Interviewer: The target is an HD domain-containing protein: MSSGLSQRFEDALTFTARLHATQTRKGTEIPYIAHLLAVASLVITHGGDQDEAIAGLFHDTIEDQGGRPTWEMIRAQFGERVAAIIDGCTDTDVQLKPPWRERKERYLHHLRAASPSVKLVAAAVCEV

The starting antibody Fv, numbered sequentially along each chain, is: VH: EVQLVQSGAEVKKPGESLKISCKGSGYGYGIEFISWVRQMPGKGLEWMGFILLDFGQSNYAPSFQGQVTISADKSISTAYLQWSSLKASDTAMYYCARIELKRKSYFMSSWGQGTLVTVSS VL: DIQMTQSPSSLSASVGDRVTITCRASQSIDKGLAWYQQKPGKAPKLLIYAASTLQSGVPSRFSGSGSGTDFTLTISSLQPEDFATYYCQQSFTLPFTFGQGTKVEIK

In silico complex, binder last:
Amino acid sequence: MSSGLSQRFEDALTFTARLHATQTRKGTEIPYIAHLLAVASLVITHGGDQDEAIAGLFHDTIEDQGGRPTWEMIRAQFGERVAAIIDGCTDTDVQLKPPWRERKERYLHHLRAASPSVKLVAAAVCEV
Amino acid sequence: EVQLVQSGAEVKKPGESLKISCKGSGYGYGIEFISWVRQMPGKGLEWMGFILLDFGQSNYAPSFQGQVTISADKSISTAYLQWSSLKASDTAMYYCARIELKRKSYFMSSWGQGTLVTVSS
Amino acid sequence: DIQMTQSPSSLSASVGDRVTITCRASQSIDKGLAWYQQKPGKAPKLLIYAASTLQSGVPSRFSGSGSGTDFTLTISSLQPEDFATYYCQQSFTLPFTFGQGTKVEIK
Repeated sequence: MSSGLSQRFEDALTFTARLHATQTRKGTEIPYIAHLLAVASLVITHGGDQDEAIAGLFHDTIEDQGGRPTWEMIRAQFGERVAAIIDGCTDTDVQLKPPWRERKERYLHHLRAASPSVKLVAAAVCEV
Repeated sequence: EVQLVQSGAEVKKPGESLKISCKGSGYGYGIEFISWVRQMPGKGLEWMGFILLDFGQSNYAPSFQGQVTISADKSISTAYLQWSSLKASDTAMYYCARIELKRKSYFMSSWGQGTLVTVSS
Repeated sequence: DIQMTQSPSSLSASVGDRVTITCRASQSIDKGLAWYQQKPGKAPKLLIYAASTLQSGVPSRFSGSGSGTDFTLTISSLQPEDFATYYCQQSFTLPFTFGQGTKVEIK
């Protein structure tokens, strides 16, 4: 058995792959799943638990894939902690879209107040 | 094109159990959501809940929670709606519908033909 | 739960008329609204999703508008096949909820 990863993580991989099946990185033909896998990998290698890794796979869901109903489906399937991390990351991601210097400064300030789990996942998103 | 075919009309007595089906075809790659919608005689549409076909996870509207069971058999692309004990007030038309996600919005893009359930003494 | 209220409950109109049906949400639903048409004895049919996006195969005389709490379905020139009941439905949050319907009848 891998360290702290289980069927829940496998289910999350399948779910996010199908949810983002036709999505690519902006301005490229690269399947968006590549980004999500990279985020989850960084979370795991920096000591993140299963919930944090799963949240990494879903961090763009509210922005990109159906808003509140999709978040509710993820919450029902993967639990409250995963849903809370995604919610925290979504607020952070919205801040990343204004003029980047100004948004980056606000994002860093917001991140200082965020939970440890949100910080870990948000940091992984920034690296990739 | 997604097509949904429902099981035939049912005539039942109060207290009997019932399971009706919705078989889909033409699904693409991705997550398939199947919704159940009730329409009582002469009334409007009521969303009952949905199931994620591939995962078997159901979500219910509050007024239907504990009143019906939504389930699926992924191997035959079929969703089910079932009652353990029918009431006369369950007399209605029941539709299944495929929920689609486009432009960040969910909507019911394909509908089954309906299953009329009549419950009377 | 988000309540959806349609106006009017019914209307009578002649072929060629411009018809407007409104739908009001009890709280903001952004653009998370769909419109359906249902003829007697038939399943509902999707007309519009995301408040204003016309479903493929739906005639261009149908249009939707609105955001937030107030939404409108417009039929620019009513045709004989448009006499039906129309429902709005919010998809902003679970549970999904329908309006009570608007019946469009021949005058």

Designer: None of these binders has been made or tested; structures and outcomes alike are predictions.

Interviewer: How does heavy-chain Tyr29Ile/Gly30Glu/Phe50Met with light-chain Leu94His affect the favourability of binding?

Designer: Predicted favourability goes down, so the starting design remains the parent, our best so far. Hydrogen bonds form to target Arg18 and Glu72, but heavy-chain position 50 stops packing against target Met73. That loss may outweigh the gains, though no mutation is isolated.

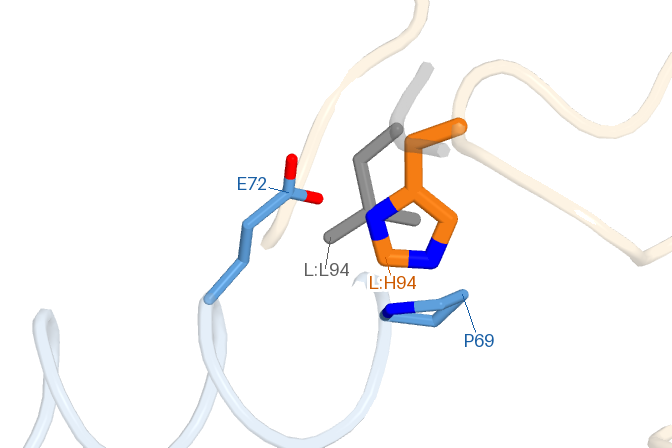
Light-chain Leu94His beside target Pro69 and Glu72, with the old side chain gray, the new orange and target residues blue. Only one of the repeated predictions is pictured each time, with dashes for its possible hydrogen bonds; a bond that most other predictions lack is treated as absent in the text.

Interviewer: With heavy-chain Tyr29Arg/Gly30Asp, would the binder hold on more firmly?

Designer: No, about as firmly in the prediction, and the parent stays. Position 29 gives up target Ala21 and only grazes Arg18, while position 30 has no lasting contact. The tyrosine's packing appears dispensable.

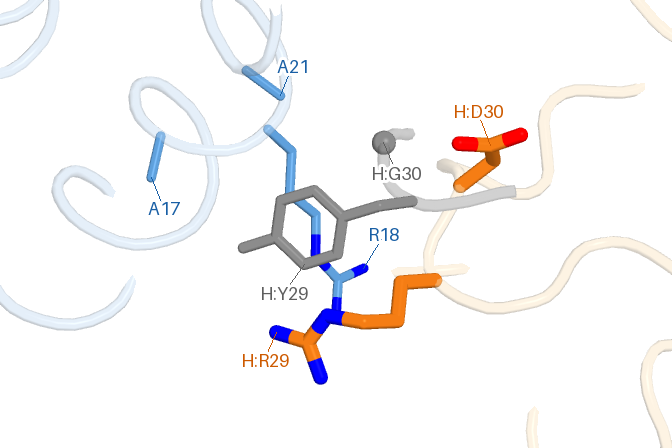
Heavy-chain Tyr29Arg/Gly30Asp near target Ala17, Arg18 and Ala21.

Interviewer: Does heavy-chain Ile31Leu hurt binding?

Designer: No, it is predicted to help, and it is carried forward. Leucine keeps isoleucine's contacts with target Phe15 and Arg18 and adds Leu19. Branching farther from the backbone probably lets it fill this hydrophobic patch better.

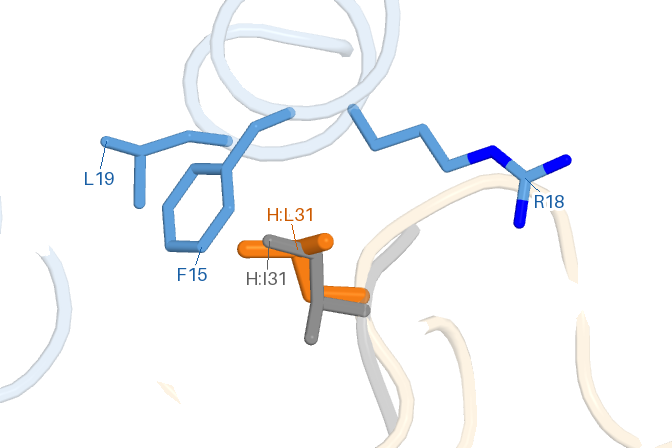
Heavy-chain Ile31Leu with target Phe15, Arg18 and Leu19.

Interviewer: How does heavy-chain Phe55Ile compare with this new parent?

Designer: It probably underperforms, and is dropped. Phenylalanine spans target Asp11, Thr14, Phe15 and Gln77, whereas isoleucine reaches only the last two. The broad ring seems better suited to covering this helical surface.

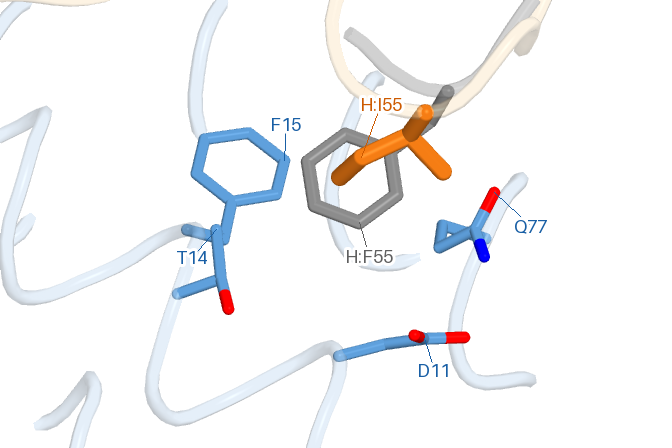
Heavy-chain Phe55Ile with target Asp11, Thr14, Phe15 and Gln77.

Interviewer: What happens to binding favourability with heavy-chain Tyr29Trp/Lys104Ile and light-chain Phe92Gly/Leu94Thr?

Designer: It is computed to fall, so the parent stands. The tryptophan loses tyrosine's packing against target Arg18 and Ala21, and removing the lysine takes a complementary charge away from target Asp64. The glycine only skims target Pro69, while the threonine gains a hydrogen bond to target Glu72. Any of these mutations could contribute.

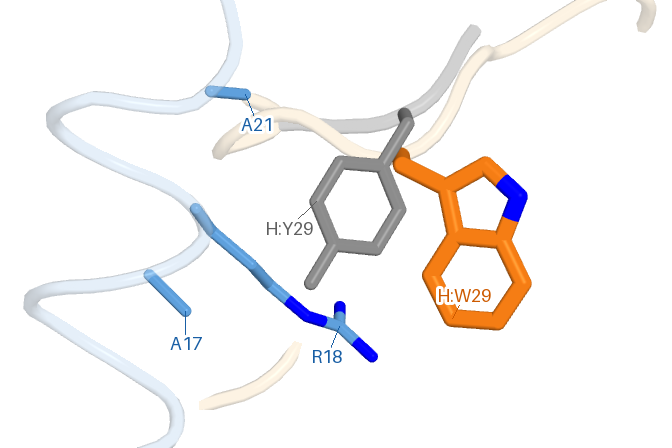
Heavy-chain Tyr29Trp near target Ala17, Arg18 and Ala21.

Interviewer: Would heavy-chain Asp54Tyr/Gln57Arg with light-chain Phe92Gly/Phe96Leu give a firmer hold?

Designer: No, a far weaker one is predicted, and the parent stays. In the parent, heavy-chain Asp54 forms a salt bridge with target Arg18, heavy-chain Gln57 meets target Ala76, and light-chain Phe96 rests on target Pro69. Losing these could be costly, but the variant cannot be placed reliably, so its contacts are unknown.

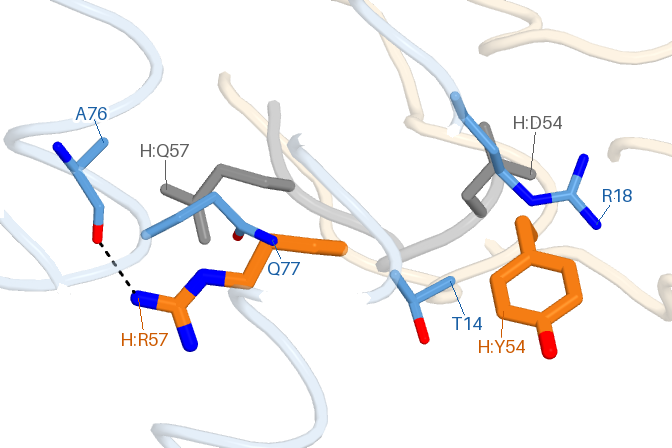
Heavy-chain Asp54Tyr/Gln57Arg with target Thr14, Arg18, Ala76 and Gln77.

Interviewer: Does heavy-chain Gly30Thr harm binding?

Designer: No, predicted binding is essentially unchanged, and the parent keeps glycine. Threonine adds a faint contact with target Ala21 to an already faint one with Arg18, apparently too little to matter.

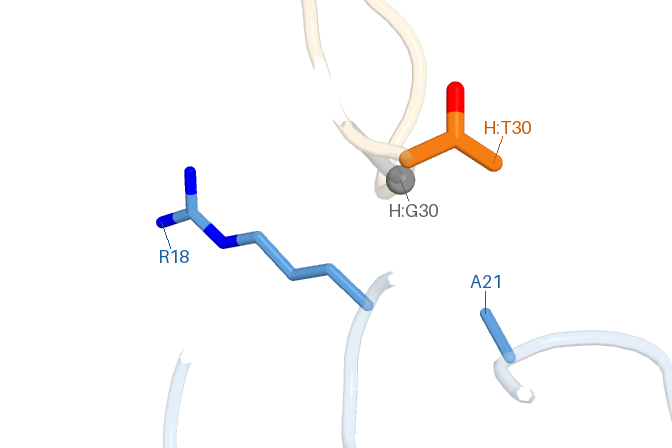
Heavy-chain Gly30Thr near target Arg18 and Ala21.

Interviewer: How does heavy-chain Gln57Thr/Tyr106Trp measure up to the parent?

Designer: It probably matches it, and is not adopted. Tryptophan reproduces tyrosine's packing against target Gly66, Pro69 and Met73 and its hydrogen bond to Thr70. Threonine adds a hydrogen bond to target Gln77, without evident net benefit.

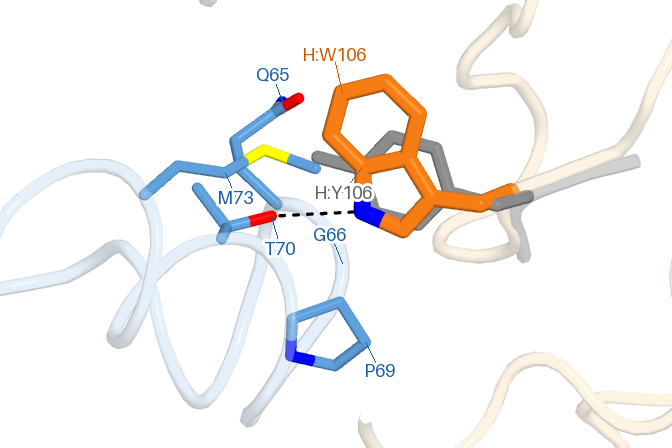
Heavy-chain Tyr106Trp with target Gly66, Pro69, Thr70 and Met73.

Interviewer: How does binding favourability respond to heavy-chain Tyr29Pro with light-chain Gly32Lys?

Designer: It goes up in the prediction, making this the parent. Proline retains contact with target Ala21, the lysine brushes the target's Gln65 to Gly67 loop, and heavy-chain Gln57 gains a hydrogen bond to target Gln77. Proline may steady its own loop, but this trial cannot divide the credit.

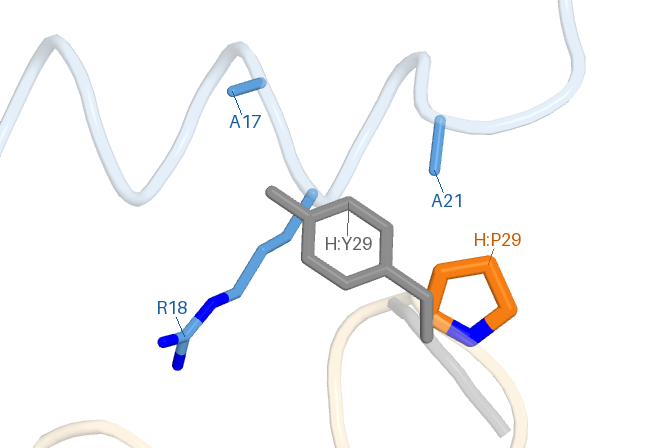
Heavy-chain Tyr29Pro near target Ala17, Arg18 and Ala21.

Interviewer: Would the binder grip more firmly with heavy-chain Leu52Ile/Phe55Tyr?

Designer: No, less firmly as modelled, so neither is kept. Isoleucine adds contact with target Met73. Tyrosine hydrogen-bonds to the target backbone at Asp11 and Phe15 but loses packing against Asp11 and Thr14, and heavy-chain Gln57 loses its bond to target Gln77. Accommodating the hydroxyl may shift the ring unfavourably.

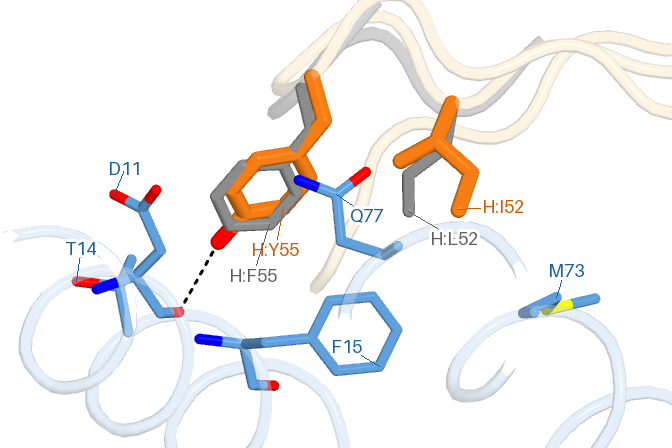
Heavy-chain Leu52Ile/Phe55Tyr with target Asp11, Thr14, Phe15, Met73 and Gln77.

Interviewer: Does heavy-chain Gly30Thr/Glu32Asn/Phe33Ile/Tyr106Trp hurt binding?

Designer: No, it is expected to help, and the whole set enters the parent. The threonine's backbone hydrogen-bonds to target Arg18, which the asparagine lightly touches. Isoleucine keeps the contact with target Met73, and tryptophan now also reaches target Leu19. Earlier trials containing Gly30Thr or Tyr106Trp were neutral, so the gain may depend on the other mutations or on the combination.

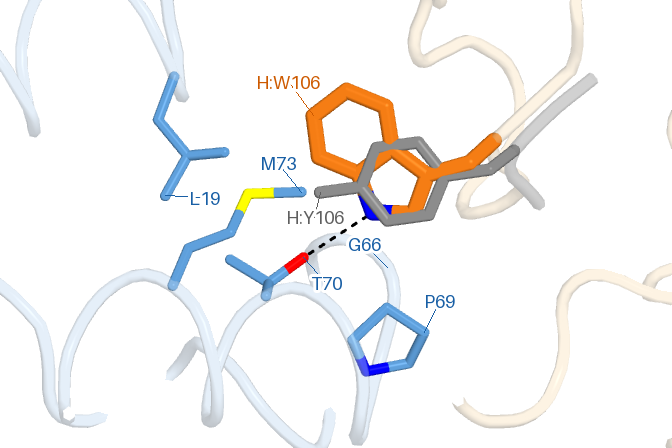
Heavy-chain Tyr106Trp with target Leu19, Gly66, Pro69, Thr70 and Met73.

Interviewer: How do you rate heavy-chain Asp54Glu/Met108Tyr against that parent?

Designer: It probably performs alike, so the parent stays. Glutamate preserves the salt bridge to target Arg18, suggesting that charge matters more than length here. Position 108 makes no stable target contact with either side chain.

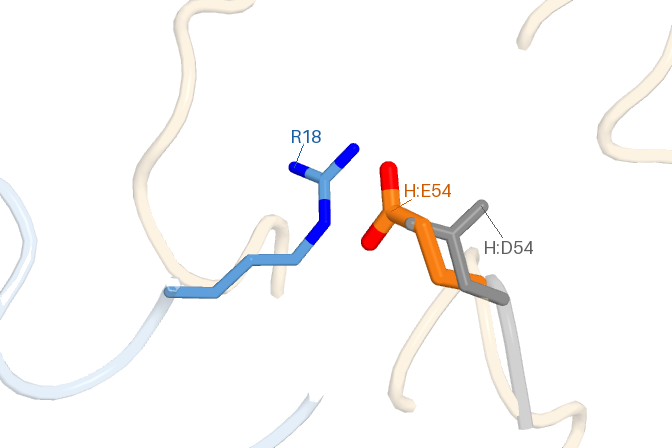
Heavy-chain Asp54Glu beside target Arg18.

Interviewer: What does heavy-chain Leu31Lys/Leu101Phe do to the favourability of binding?

Designer: Predicted favourability drops sharply, and the pair is discarded. In the parent, position 31 lies against target Phe15, Arg18 and Leu19, and position 101 against target Gln65. Lysine would bring a positive charge into a hydrophobic patch beside an arginine. That is only a plausible cause, since the modelled placement is uncertain and the phenylalanine could also interfere.

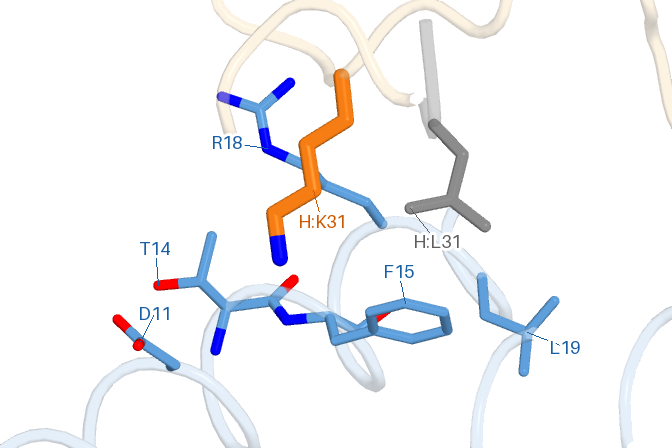
Heavy-chain Leu31Lys overlaid on the parent's pose, near target Phe15, Arg18 and Leu19.

Interviewer: Would heavy-chain Leu52Ile with light-chain Ser91Arg tighten the hold?

Designer: No, it is predicted to loosen it, and the parent remains. Isoleucine still meets target Phe15 and Met73, and the arginine hardly reaches target Pro69. The cost may be indirect: despite gains elsewhere, heavy-chain Thr30 loses its bond to target Arg18, and heavy-chain Leu31 loses target Leu19.

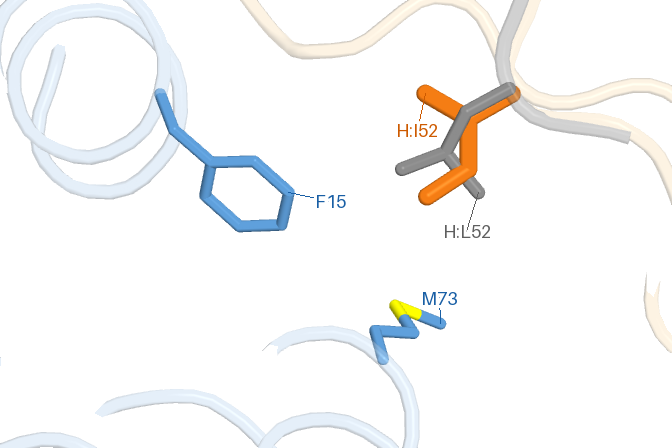
Heavy-chain Leu52Ile with target Phe15 and Met73.

Interviewer: Is heavy-chain Thr30Asp with light-chain Ser91Glu harmful to binding?

Designer: Yes, it hurts predicted binding and is set aside. Aspartate lacks threonine's backbone bond to target Arg18 and forms no salt bridge in exchange, while glutamate only grazes target Pro69. Heavy-chain Leu31 again loses target Leu19, and heavy-chain Gln57 loses target Met73, which may add to the cost.

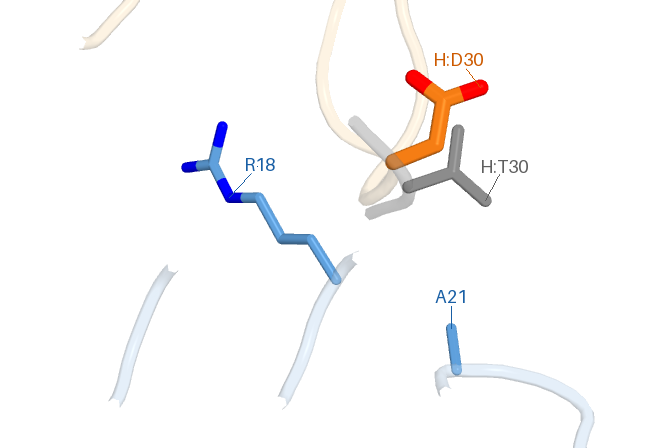
Heavy-chain Thr30Asp near target Arg18 and Ala21.

Interviewer: How does heavy-chain Phe55Leu/Leu101Pro fare against the parent?

Designer: It probably underperforms by a wide margin, and is not kept. Leucine retains phenylalanine's partners, proline loosens the contact with target Gln65, and heavy-chain Gln57 loses target Met73 and Ala76. These contacts do not readily explain so large a drop; proline may distort the third heavy-chain binding loop.

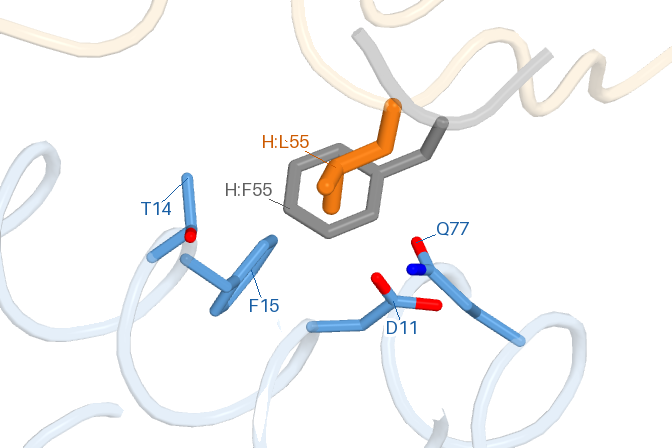
Heavy-chain Phe55Leu with target Asp11, Thr14, Phe15 and Gln77.

Interviewer: Which design comes out best overall?

Designer: The one carrying heavy-chain Tyr29Pro/Gly30Thr/Ile31Leu/Glu32Asn/Phe33Ile/Tyr106Trp and light-chain Gly32Lys. It is predicted to bind far better than the start, with a confidently modelled interface: VH: EVQLVQSGAEVKKPGESLKISCKGSGYGPTLNIISWVRQMPGKGLEWMGFILLDFGQSNYAPSFQGQVTISADKSISTAYLQWSSLKASDTAMYYCARIELKRKSWFMSSWGQGTLVTVSS VL: DIQMTQSPSSLSASVGDRVTITCRASQSIDKKLAWYQQKPGKAPKLLIYAASTLQSGVPSRFSGSGSGTDFTLTISSLQPEDFATYYCQQSFTLPFTFGQGTKVEIK

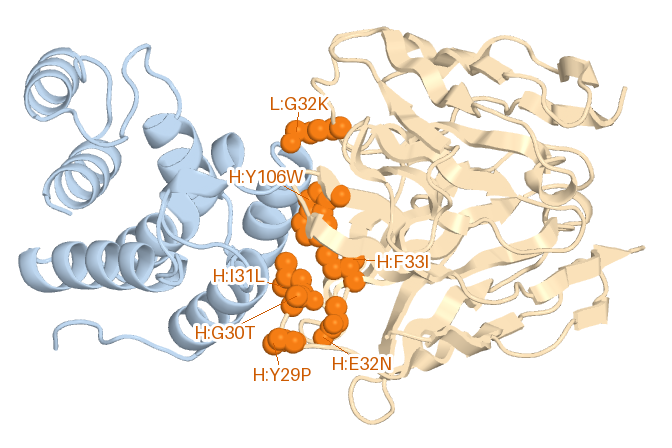
The final complex, with the target pale blue, the binder pale orange and side chains that differ from the start as orange spheres.

Interviewer: What does this target want from a binder?

Designer: The predictions favour hydrophobic packing across two helical patches, supported by polar contacts. Around target Phe15 and Leu19, they favour heavy-chain Leu31 and Phe55, each better than isoleucine in a single-mutation trial, alongside heavy-chain Leu52. Target Arg18 takes a salt bridge from either acidic residue at heavy-chain 54 and a backbone hydrogen bond from heavy-chain Thr30.

Around target Pro69 and Met73, they favour a hydrogen-bonding aromatic at heavy-chain 106, with nonpolar support from heavy-chain Ile33 and Phe50 and light-chain Leu94 and Phe96. Heavy-chain Gln57 supplies hydrogen bonds, and heavy-chain Lys104 sits against target Asp64.

They argue against lysine at heavy-chain 31, phenylalanine or proline at heavy-chain 101, charged residues at light-chain 91, and removing the acid at heavy-chain 54, although each of those warnings rests on combined mutations. Extra hydrogen bonds are no guarantee of better predicted binding, especially when packing is lost along the way.